# A nanobody against a DUF2922 protein, mutant by mutant

The starting design is a 118-residue nanobody that sets all three of its binding loops, CDR1 to CDR3, against a DUF2922 domain-containing protein from Atopobacter sp. AH10.

Target sequence: MKMKRTKNLVLKFKNAKGKLTNYTIRSPKEGLSEQVVRQAMEKIVKANISSSEGQAVFLGTEGAQYTERIVSKIF

Starting nanobody: QVQLVESGGGLVRPGGSLRLSCAASGSTSHIIITGWYRQAPGKQRELVARITIVGSIKYADSVKGRFTISRDNAKNAVYLQMNSLKPEDTAVYYCNALVLLDKLVDYWGQGTQVTVSS

The two are predicted to dock like this:
């Protein structure tokens, strides 16, 4: 076994200040469709306003990507 | 697949407190929204509180200031602290998780009874 792979799904949101805020789902289902990922992100964005503390946090969607980390041991 | 198990329900007098727990197992890293719903006899199930993967929280107006939702990611658990309970809070409380699999799927626990009575 020469190699170890980990795959994550990164959901990219943009806050009110224009900075990206990323959230990482570990061991995601592979091959998720754009439609499904967008629906998930839309649900998160729609649920984003916290009413209990008077804070309004604007999140817009910026994108989503799989990322893969590969560790190849030489020894 | 996600399995949800509620606990902590019971009988309490008005003004009392209960803490509900929801233990999640399975594909828990795929949960994007989790929370609590309740259903009284003859009524529709209603949102009580929810928390998203980004940490935003929403409460039903009827429980604001009395109930607090929290999450322990290390234990894959979600809690509902219920204070100043009223007879109107009597219901079966259900844990819910919205999970990102091949599609968005809602999972529900079996429910725990909360009864607030003199």
């Amino acid at each position: 076994m020469k190699m170890k792979r980990t795959k994550n799904l990164v959901l990219k949101f943009k806050n009110a200040k224009g900075k990206l805020t990323n959230y990482t789902i570990r061991s995601p289902k592979e091959g998720l469709s754009e439609q499904v990922v967008r629906q998930a992100m839309e649900k998160i964005v729609k649920a984003n306003i916290s009413s209990s503390e008077g804070q309004a946090v604007f999140l817009g969607t910026e994108g989503a990507q799989y990322t893969e980390r590969i560790v190849s041991k030489i020894f | 697949q996600v399995q949800l198990v509620e606990s902590g329900g019971g009988l309490v007098r008005p003004g009392g407190s209960l803490r509900l727990s929801c233990a999640a197992s399975g594909s828990t890293s795929h949960i994007i929204i989790t929370g609590w719903y309740r259903q009284a006899p003859g009524k529709q199930r209603e949102l009580v509180a929810r928390i998203t993967i980004v940490g935003s929280i929403k409460y039903a107006d009827s429980v604001k200031g009395r109930f607090t939702i929290s999450r322990d990611n290390a234990k894959n658990a979600v809690y509902l602290q219920m204070n100043s309970l009223k007879p109107e809070d009597t219901a079966v409380y259900y844990c819910n998780a919205l999970v990102l699999l091949d599609k968005l799927v809602d999972y529900w626990g079996q429910g725990t009874q909360v009864t607030v009575s003199s």

Residues are numbered sequentially along each chain, not by an antibody scheme. Binder Ile32, Ile33, Ile53, Val54, Leu98, Leu100 and Leu104 cover a target helix around Ala40, Lys43 and Ile44, while binder Arg50 and Ser56 meet target Ala47 and Asn48 further along. To one side, binder Ser29 and His30 hydrogen-bond to the target backbone around Arg26 and Ser27.

All structures and binding effects here are computed, not measured. Every mutation is in the binder, and each mutant is built on and compared with the current lead, the best design so far.

## The CDR2 and CDR3 loops

How would I53L+K103P change the interaction with the target?

Prediction: It would strengthen it, and this mutant becomes the current lead. In CDR2, Leu53 keeps isoleucine's contact with target Ile44 and also reaches target Tyr23. In CDR3, Pro103 only grazes target Val36, as lysine did, but binder Leu100 now rests against that valine. Wider nonpolar contact or a stiffer loop could be responsible, so neither mutation can take the credit alone.

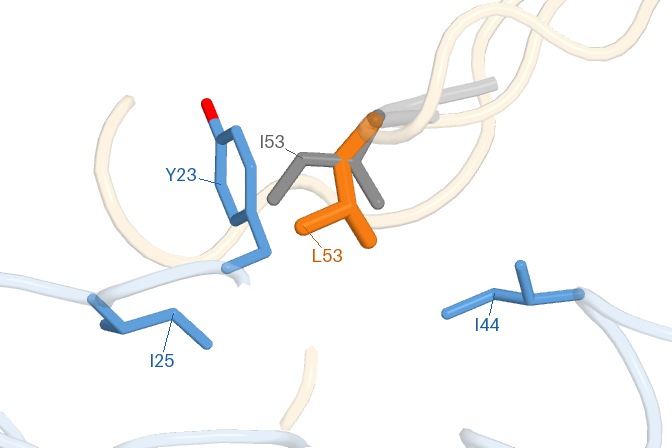
I53L beside target Tyr23, Ile25 and Ile44, with the old side chain in gray, the new one in orange and target residues in blue. Dashes in these pictures mark polar contacts in a single prediction; only those that persist from model to model count as bonds in the text.

Could L100W+D102L cost the binder some of its grip on the target?

Prediction: Yes, the grip loosens greatly. In the lead's CDR3, Leu100 nestles against target Leu32, Val36 and Ala40, and Asp102 hydrogen-bonds to target Ser33. The mutant cannot be placed reliably, so its contacts are unknown. Tryptophan may be too bulky, and a leucine side chain cannot replace aspartate's hydrogen bonds.

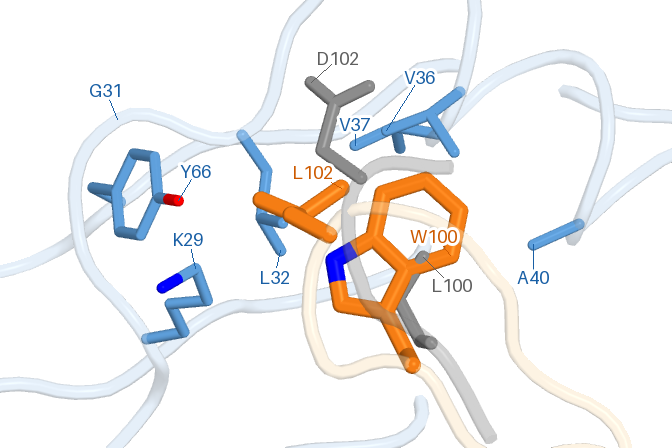
L100W+D102L laid onto the lead's pose, near target Leu32, Val36 and Ala40.

Is T52M+D102M better, worse or the same as the current lead for binding the target?

Prediction: Far worse, with no dependable bound structure. In the lead, CDR2's Thr52 brushes target Ile44 and Ala47. A long methionine might crowd that spot, while Met102 gives up the carboxylate that bonds to target Ser33. Either could do the damage.

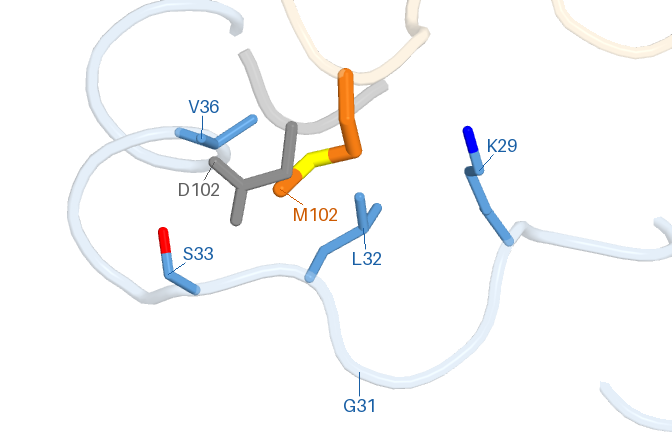
D102M with target Lys29, Leu32, Ser33 and Val36.

What is the binding outcome of P103G?

Prediction: Impaired binding. Glycine, like proline, hardly meets target Val36, but binder Leu100 loses that valine and binder Asp102 loses its bond to the backbone of target Ser33. Gains in the other loops do not compensate. A flexible glycine may hold its CDR3 neighbours in place less well than proline.

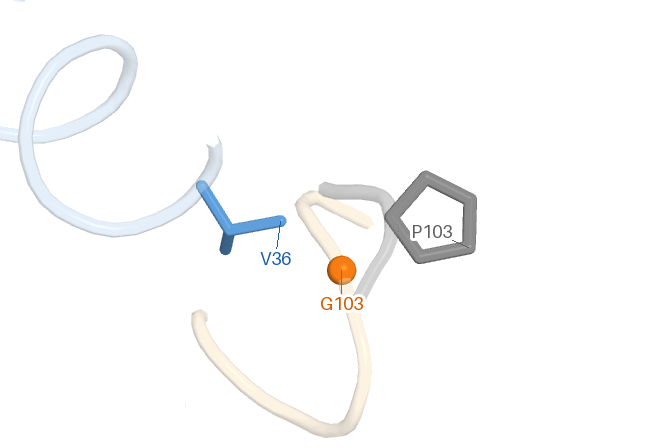
P103G next to target Val36.

Is D102V+P103I likely to hurt the interaction with the target?

Prediction: Yes, it likely hurts it. Val102 loses aspartate's hydrogen bonds to target Ser33 and only skims target Leu32 and Val36. Ile103 engages the target no more than proline did, and binder Leu104 slips off target Val36. Extra hydrophobicity seems a poor trade here for polar bonds and loop rigidity.

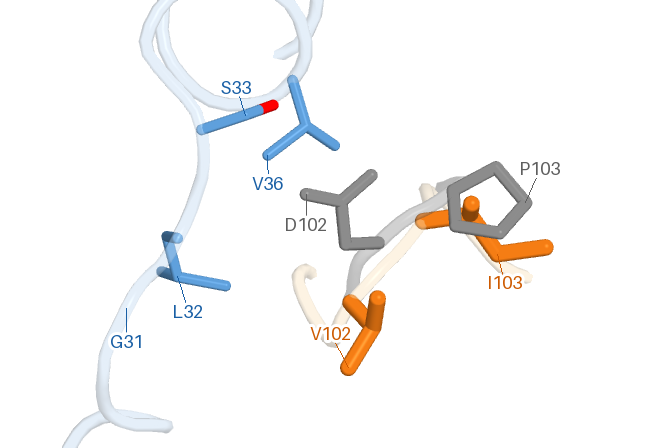
D102V+P103I with target Gly31, Leu32, Ser33 and Val36.

## The target helix and the loop before it

How would I33K+L104K change the interaction with the target?

Prediction: It would weaken it severely, leaving the binder's placement uncertain. In the lead, CDR1's Ile33 leans on target Lys43, and CDR3's Leu104 lies along target Val36, Gln39, Ala40 and Lys43. The new lysines would bring positive charge to a largely nonpolar patch beside another lysine, which probably explains the loss.

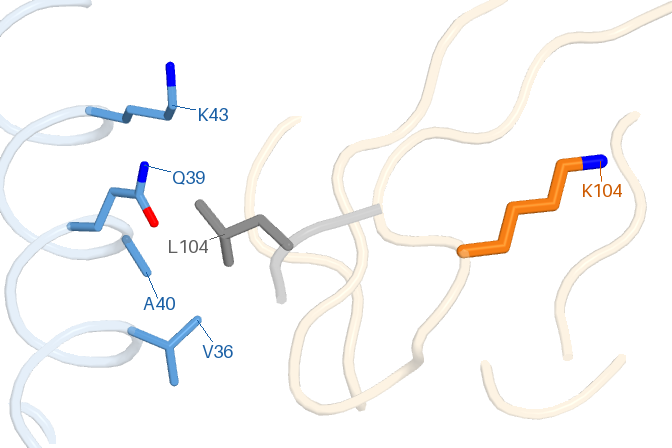
L104K laid onto the lead's pose, near target Val36, Gln39, Ala40 and Lys43.

Could D102E cost the binder some of its grip on the target?

Prediction: No, the grip tightens, and D102E joins the lead. Glu102 in CDR3 keeps aspartate's hydrogen bonds to the backbone and side chain of target Ser33, along with its contact with target Val36. Elsewhere, binder Val54 gains target Phe58. The longer acid may reach the serine more comfortably, though the unchanged local contacts do not show why it wins.

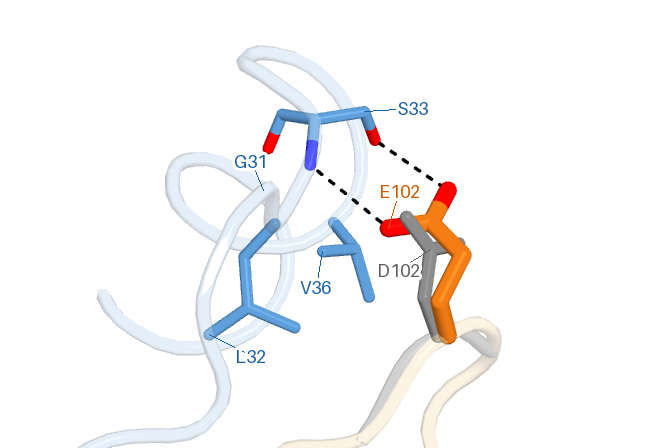
D102E with target Gly31, Leu32, Ser33 and Val36.

Does T52R+L101P bind better, worse or the same as the current lead?

Prediction: Far worse, and no trustworthy arrangement emerges. Neither original residue makes much contact: binder Thr52 grazes target Ala47, and binder Leu101 grazes target Leu32 and Val36. The cause may therefore lie in what is added, a bulky charge in CDR2 or a proline that distorts CDR3.

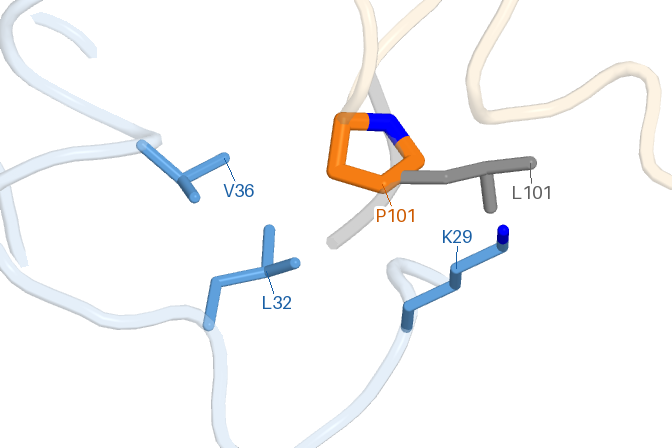
L101P with target Lys29, Leu32 and Val36.

## Around target Pro28, Lys43 and Ala47

How does binding fare with H30W+S56K?

Prediction: Binding is impaired. In CDR1, Trp30 stays against target Pro28 and Lys29, but bonds to the backbone of target Ser27 instead of Lys29. In CDR2, Lys56 gives up serine's hydrogen bond to target Asn48 and lies against target Ala47 and Val57. Binder Arg50 also loses its bond to target Ser50. These polar losses may matter, though neither mutation is tested alone.

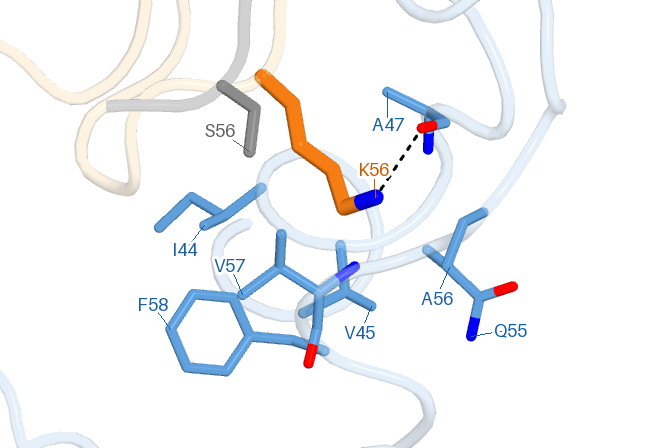
S56K with target Ile44, Ala47, Val57 and Phe58.

Is K58T likely to hurt the interaction with the target?

Prediction: No, the interaction probably stays about the same, and the lead keeps Lys58. This CDR2 lysine scarcely reaches target Ser50, and threonine makes only glancing contact with target Ala47 and Ser50 to Ser52. Neither side chain appears to contribute much.

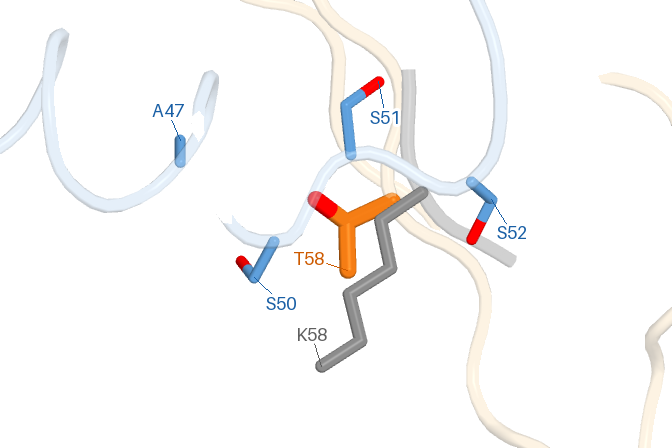
K58T with target Ala47, Ser50, Ser51 and Ser52.

How would L98R change the interaction with the target?

Prediction: It would weaken it. Leu98 in CDR3 rests against target Lys43. Arginine keeps that contact but brings its own positive charge close to the lysine's, and binder Ile33 loses hold of the same lysine. Repulsion is the likely cause, since leucine can lie along a lysine's hydrocarbon stem without that penalty.

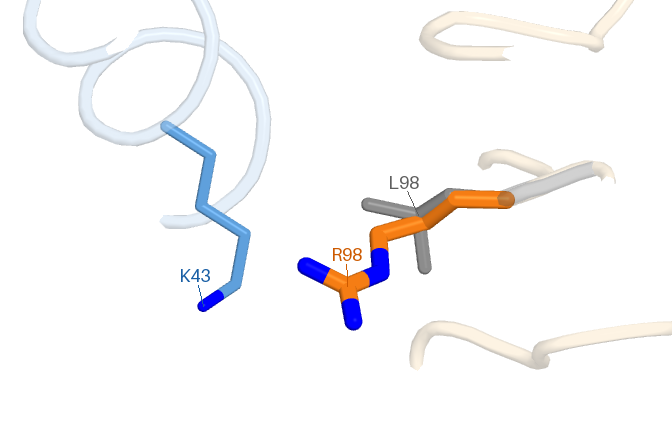
L98R next to target Lys43.

Could R50F cost the binder some of its grip on the target?

Prediction: No, the grip stays much as before, and Arg50 is retained. This CDR2 arginine hydrogen-bonds to target Ser50 and the backbone of target Ala47, whereas phenylalanine keeps only the packing against that alanine. Either the bonds are worth little, or gains elsewhere, such as binder Leu101 meeting target Lys29, offset them.

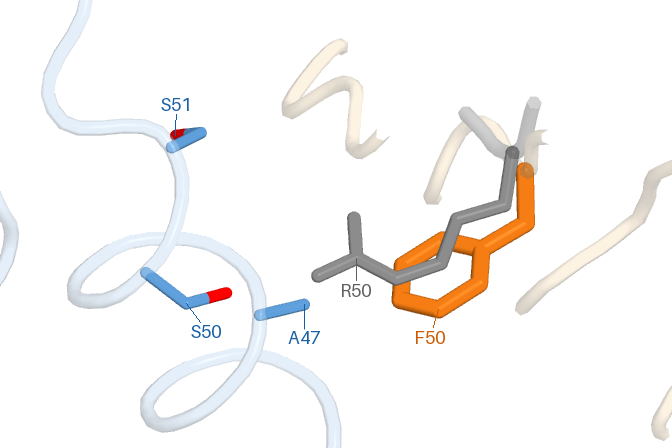
R50F with target Ala47, Ser50 and Ser51.

Is H30G+I32L better, worse or the same as the current lead for binding the target?

Prediction: Better, and both CDR1 mutations are carried forward. Gly30 sheds histidine's contacts with target Pro28 and Lys29, while binder Leu32 keeps target Ala40 but loses target Ile44. The gains appear elsewhere: binder Ser29 settles against target Ser27 and bonds to its backbone, and binder Leu101 reaches target Lys29. The pair may let the loops seat more easily, even though the mutated residues themselves touch less.

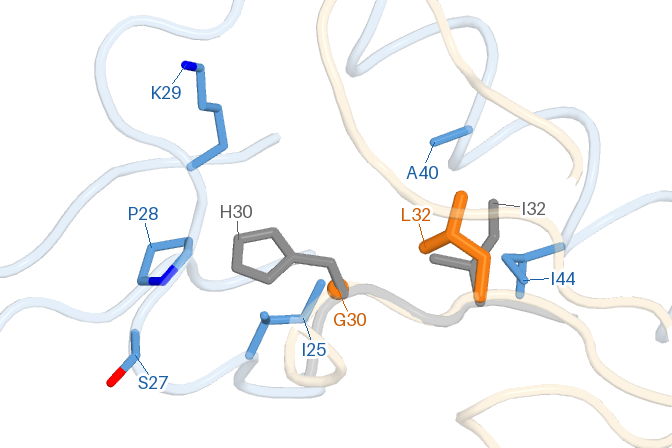
H30G+I32L with target Ile25, Ser27, Pro28, Lys29, Ala40 and Ile44.

## Around target Ser33 and Tyr23

What is the binding outcome of E102L?

Prediction: Impaired binding. Leucine finds a nonpolar contact with target Leu32, but abandons glutamate's hydrogen bonds to target Ser33 and its contact with target Val36. Because this mutation comes alone, it supports what the earlier pairs could only suggest: this CDR3 position seems to need a side chain that can bond to the serine.

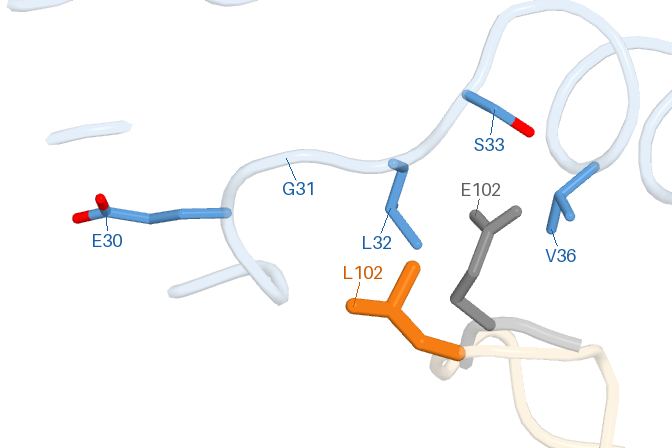
E102L with target Glu30, Leu32, Ser33 and Val36.

Is T52V+L100Y likely to hurt the interaction with the target?

Prediction: Yes, it likely hurts it badly, and the mutant has no convincing bound position. In the current lead, Thr52 sits against target Ile44, and Leu100 against target Leu32 and Val36. Valine matches threonine's size but lacks its hydroxyl, while tyrosine brings a large, polar-tipped ring to an aliphatic patch. A poor tyrosine fit is plausible, but valine may share the blame.

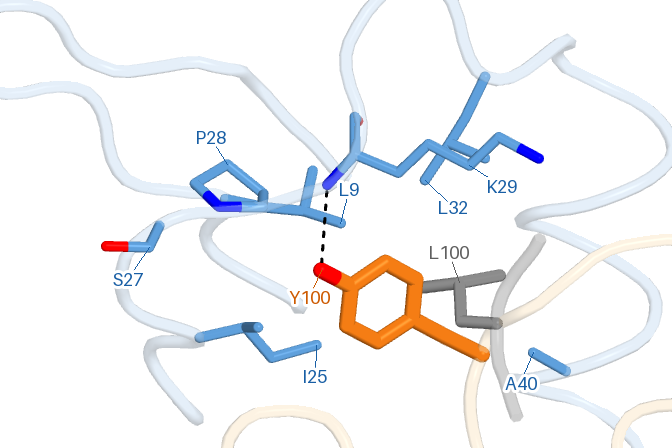
L100Y with target Leu9, Ile25, Pro28, Leu32 and Ala40.

How would I33L+L53M change the interaction with the target?

Prediction: It would weaken it. In CDR1, Leu33 loses isoleucine's contact with target Ile44 and merely brushes target Ala47. In CDR2, Met53 keeps target Tyr23 and Ile44 but trades target Ile25 for Phe58, and binder Val54 comes away from target Ile44. Both replacements are hydrophobic, so shape appears to matter as well.

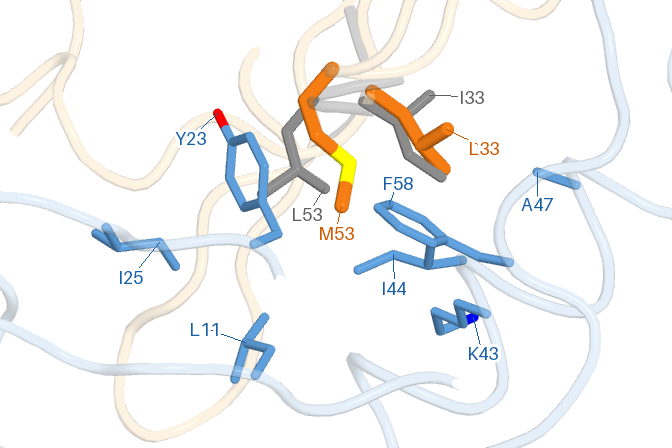
I33L+L53M with target Tyr23, Ile25, Ile44, Ala47 and Phe58.

Could R50L+L53Y cost the binder some of its grip on the target?

Prediction: Yes, the grip loosens, and the binder shifts. In CDR2, Leu50 exchanges arginine's bonds to target Ala47 and Ser50 for contact with target Ile49. Tyr53 lies along target Tyr23 to Ile25 and forms hydrogen bonds with target Tyr23 and Arg26, but both it and binder Val54 leave target Ile44. The new strand contacts apparently cannot repay what is lost on the helix.

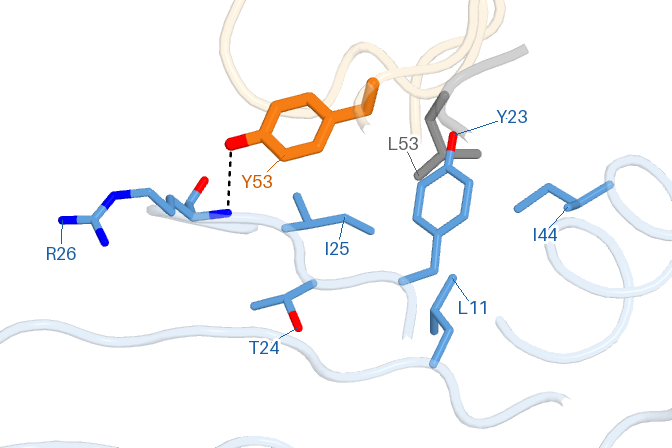
L53Y with target Tyr23, Thr24, Ile25, Arg26 and Ile44.

Does S56A+L100T bind better, worse or the same as the current lead?

Prediction: Far worse, with no reliable complex to inspect. Ala56 in CDR2 lacks the hydroxyl that bonds to target Asn48. Thr100 in CDR3 is shorter and more polar than the leucine covering target Leu32 and Val36. Either loss, or the two together, could account for the drop.

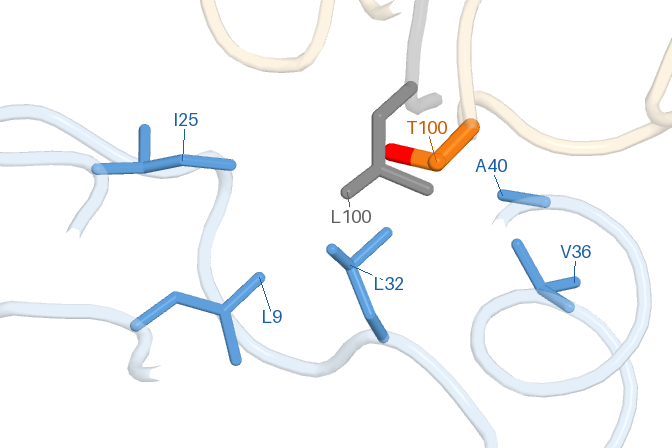
L100T with target Leu9, Ile25, Leu32, Val36 and Ala40.

## The whole interface

The best design carries H30G+I32L+I53L+D102E+K103P. It is predicted to bind far better than the starting nanobody, with moderate confidence in the modelled interface.

Final nanobody: QVQLVESGGGLVRPGGSLRLSCAASGSTSGILITGWYRQAPGKQRELVARITLVGSIKYADSVKGRFTISRDNAKNAVYLQMNSLKPEDTAVYYCNALVLLEPLVDYWGQGTQVTVSS

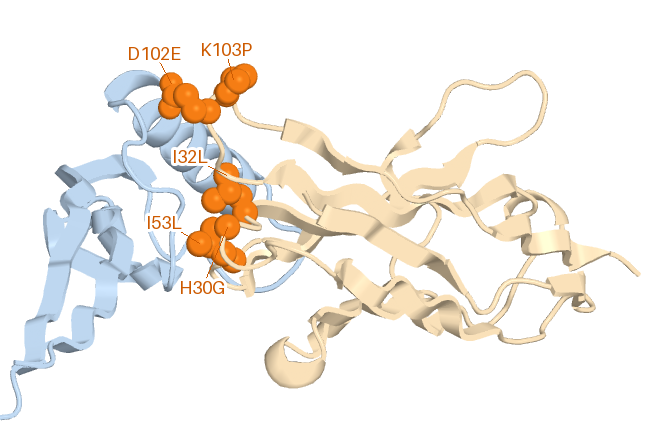
The final complex, with the target in pale blue, the binder in pale orange and side chains that differ from the start as orange spheres.

The predictions favor a well-fitted aliphatic surface over the target's helix and neighbouring strand. Binder Leu53 and Val54 bridge target Tyr23 and Ile44, binder Leu32 and Ile33 cover target Ala40 and Ile44, and binder Leu98 and Leu104 lie against target Lys43. Binder Leu100 covers target Leu32 and Val36. It and the small, polar Thr52 seem best kept: every mutant changing either fares far worse, although each carries another mutation too.

Among polar contacts, the clearest predicted preference is for an acid at binder position 102 that bonds to target Ser33, with glutamate ahead of aspartate. The bond from binder Ser56 to target Asn48 may also help, whereas binder position 50 tolerates phenylalanine and 58 tolerates threonine. Loop shape appears to count too, with binder Pro103 preferred to glycine, and Gly30 favored in company with Leu32.

The predictions argue against positive charge near target Lys43, hydrophobic replacements at binder position 102 and, less certainly, aromatic or small polar residues at binder position 100 and changes that draw CDR2 away from target Ile44.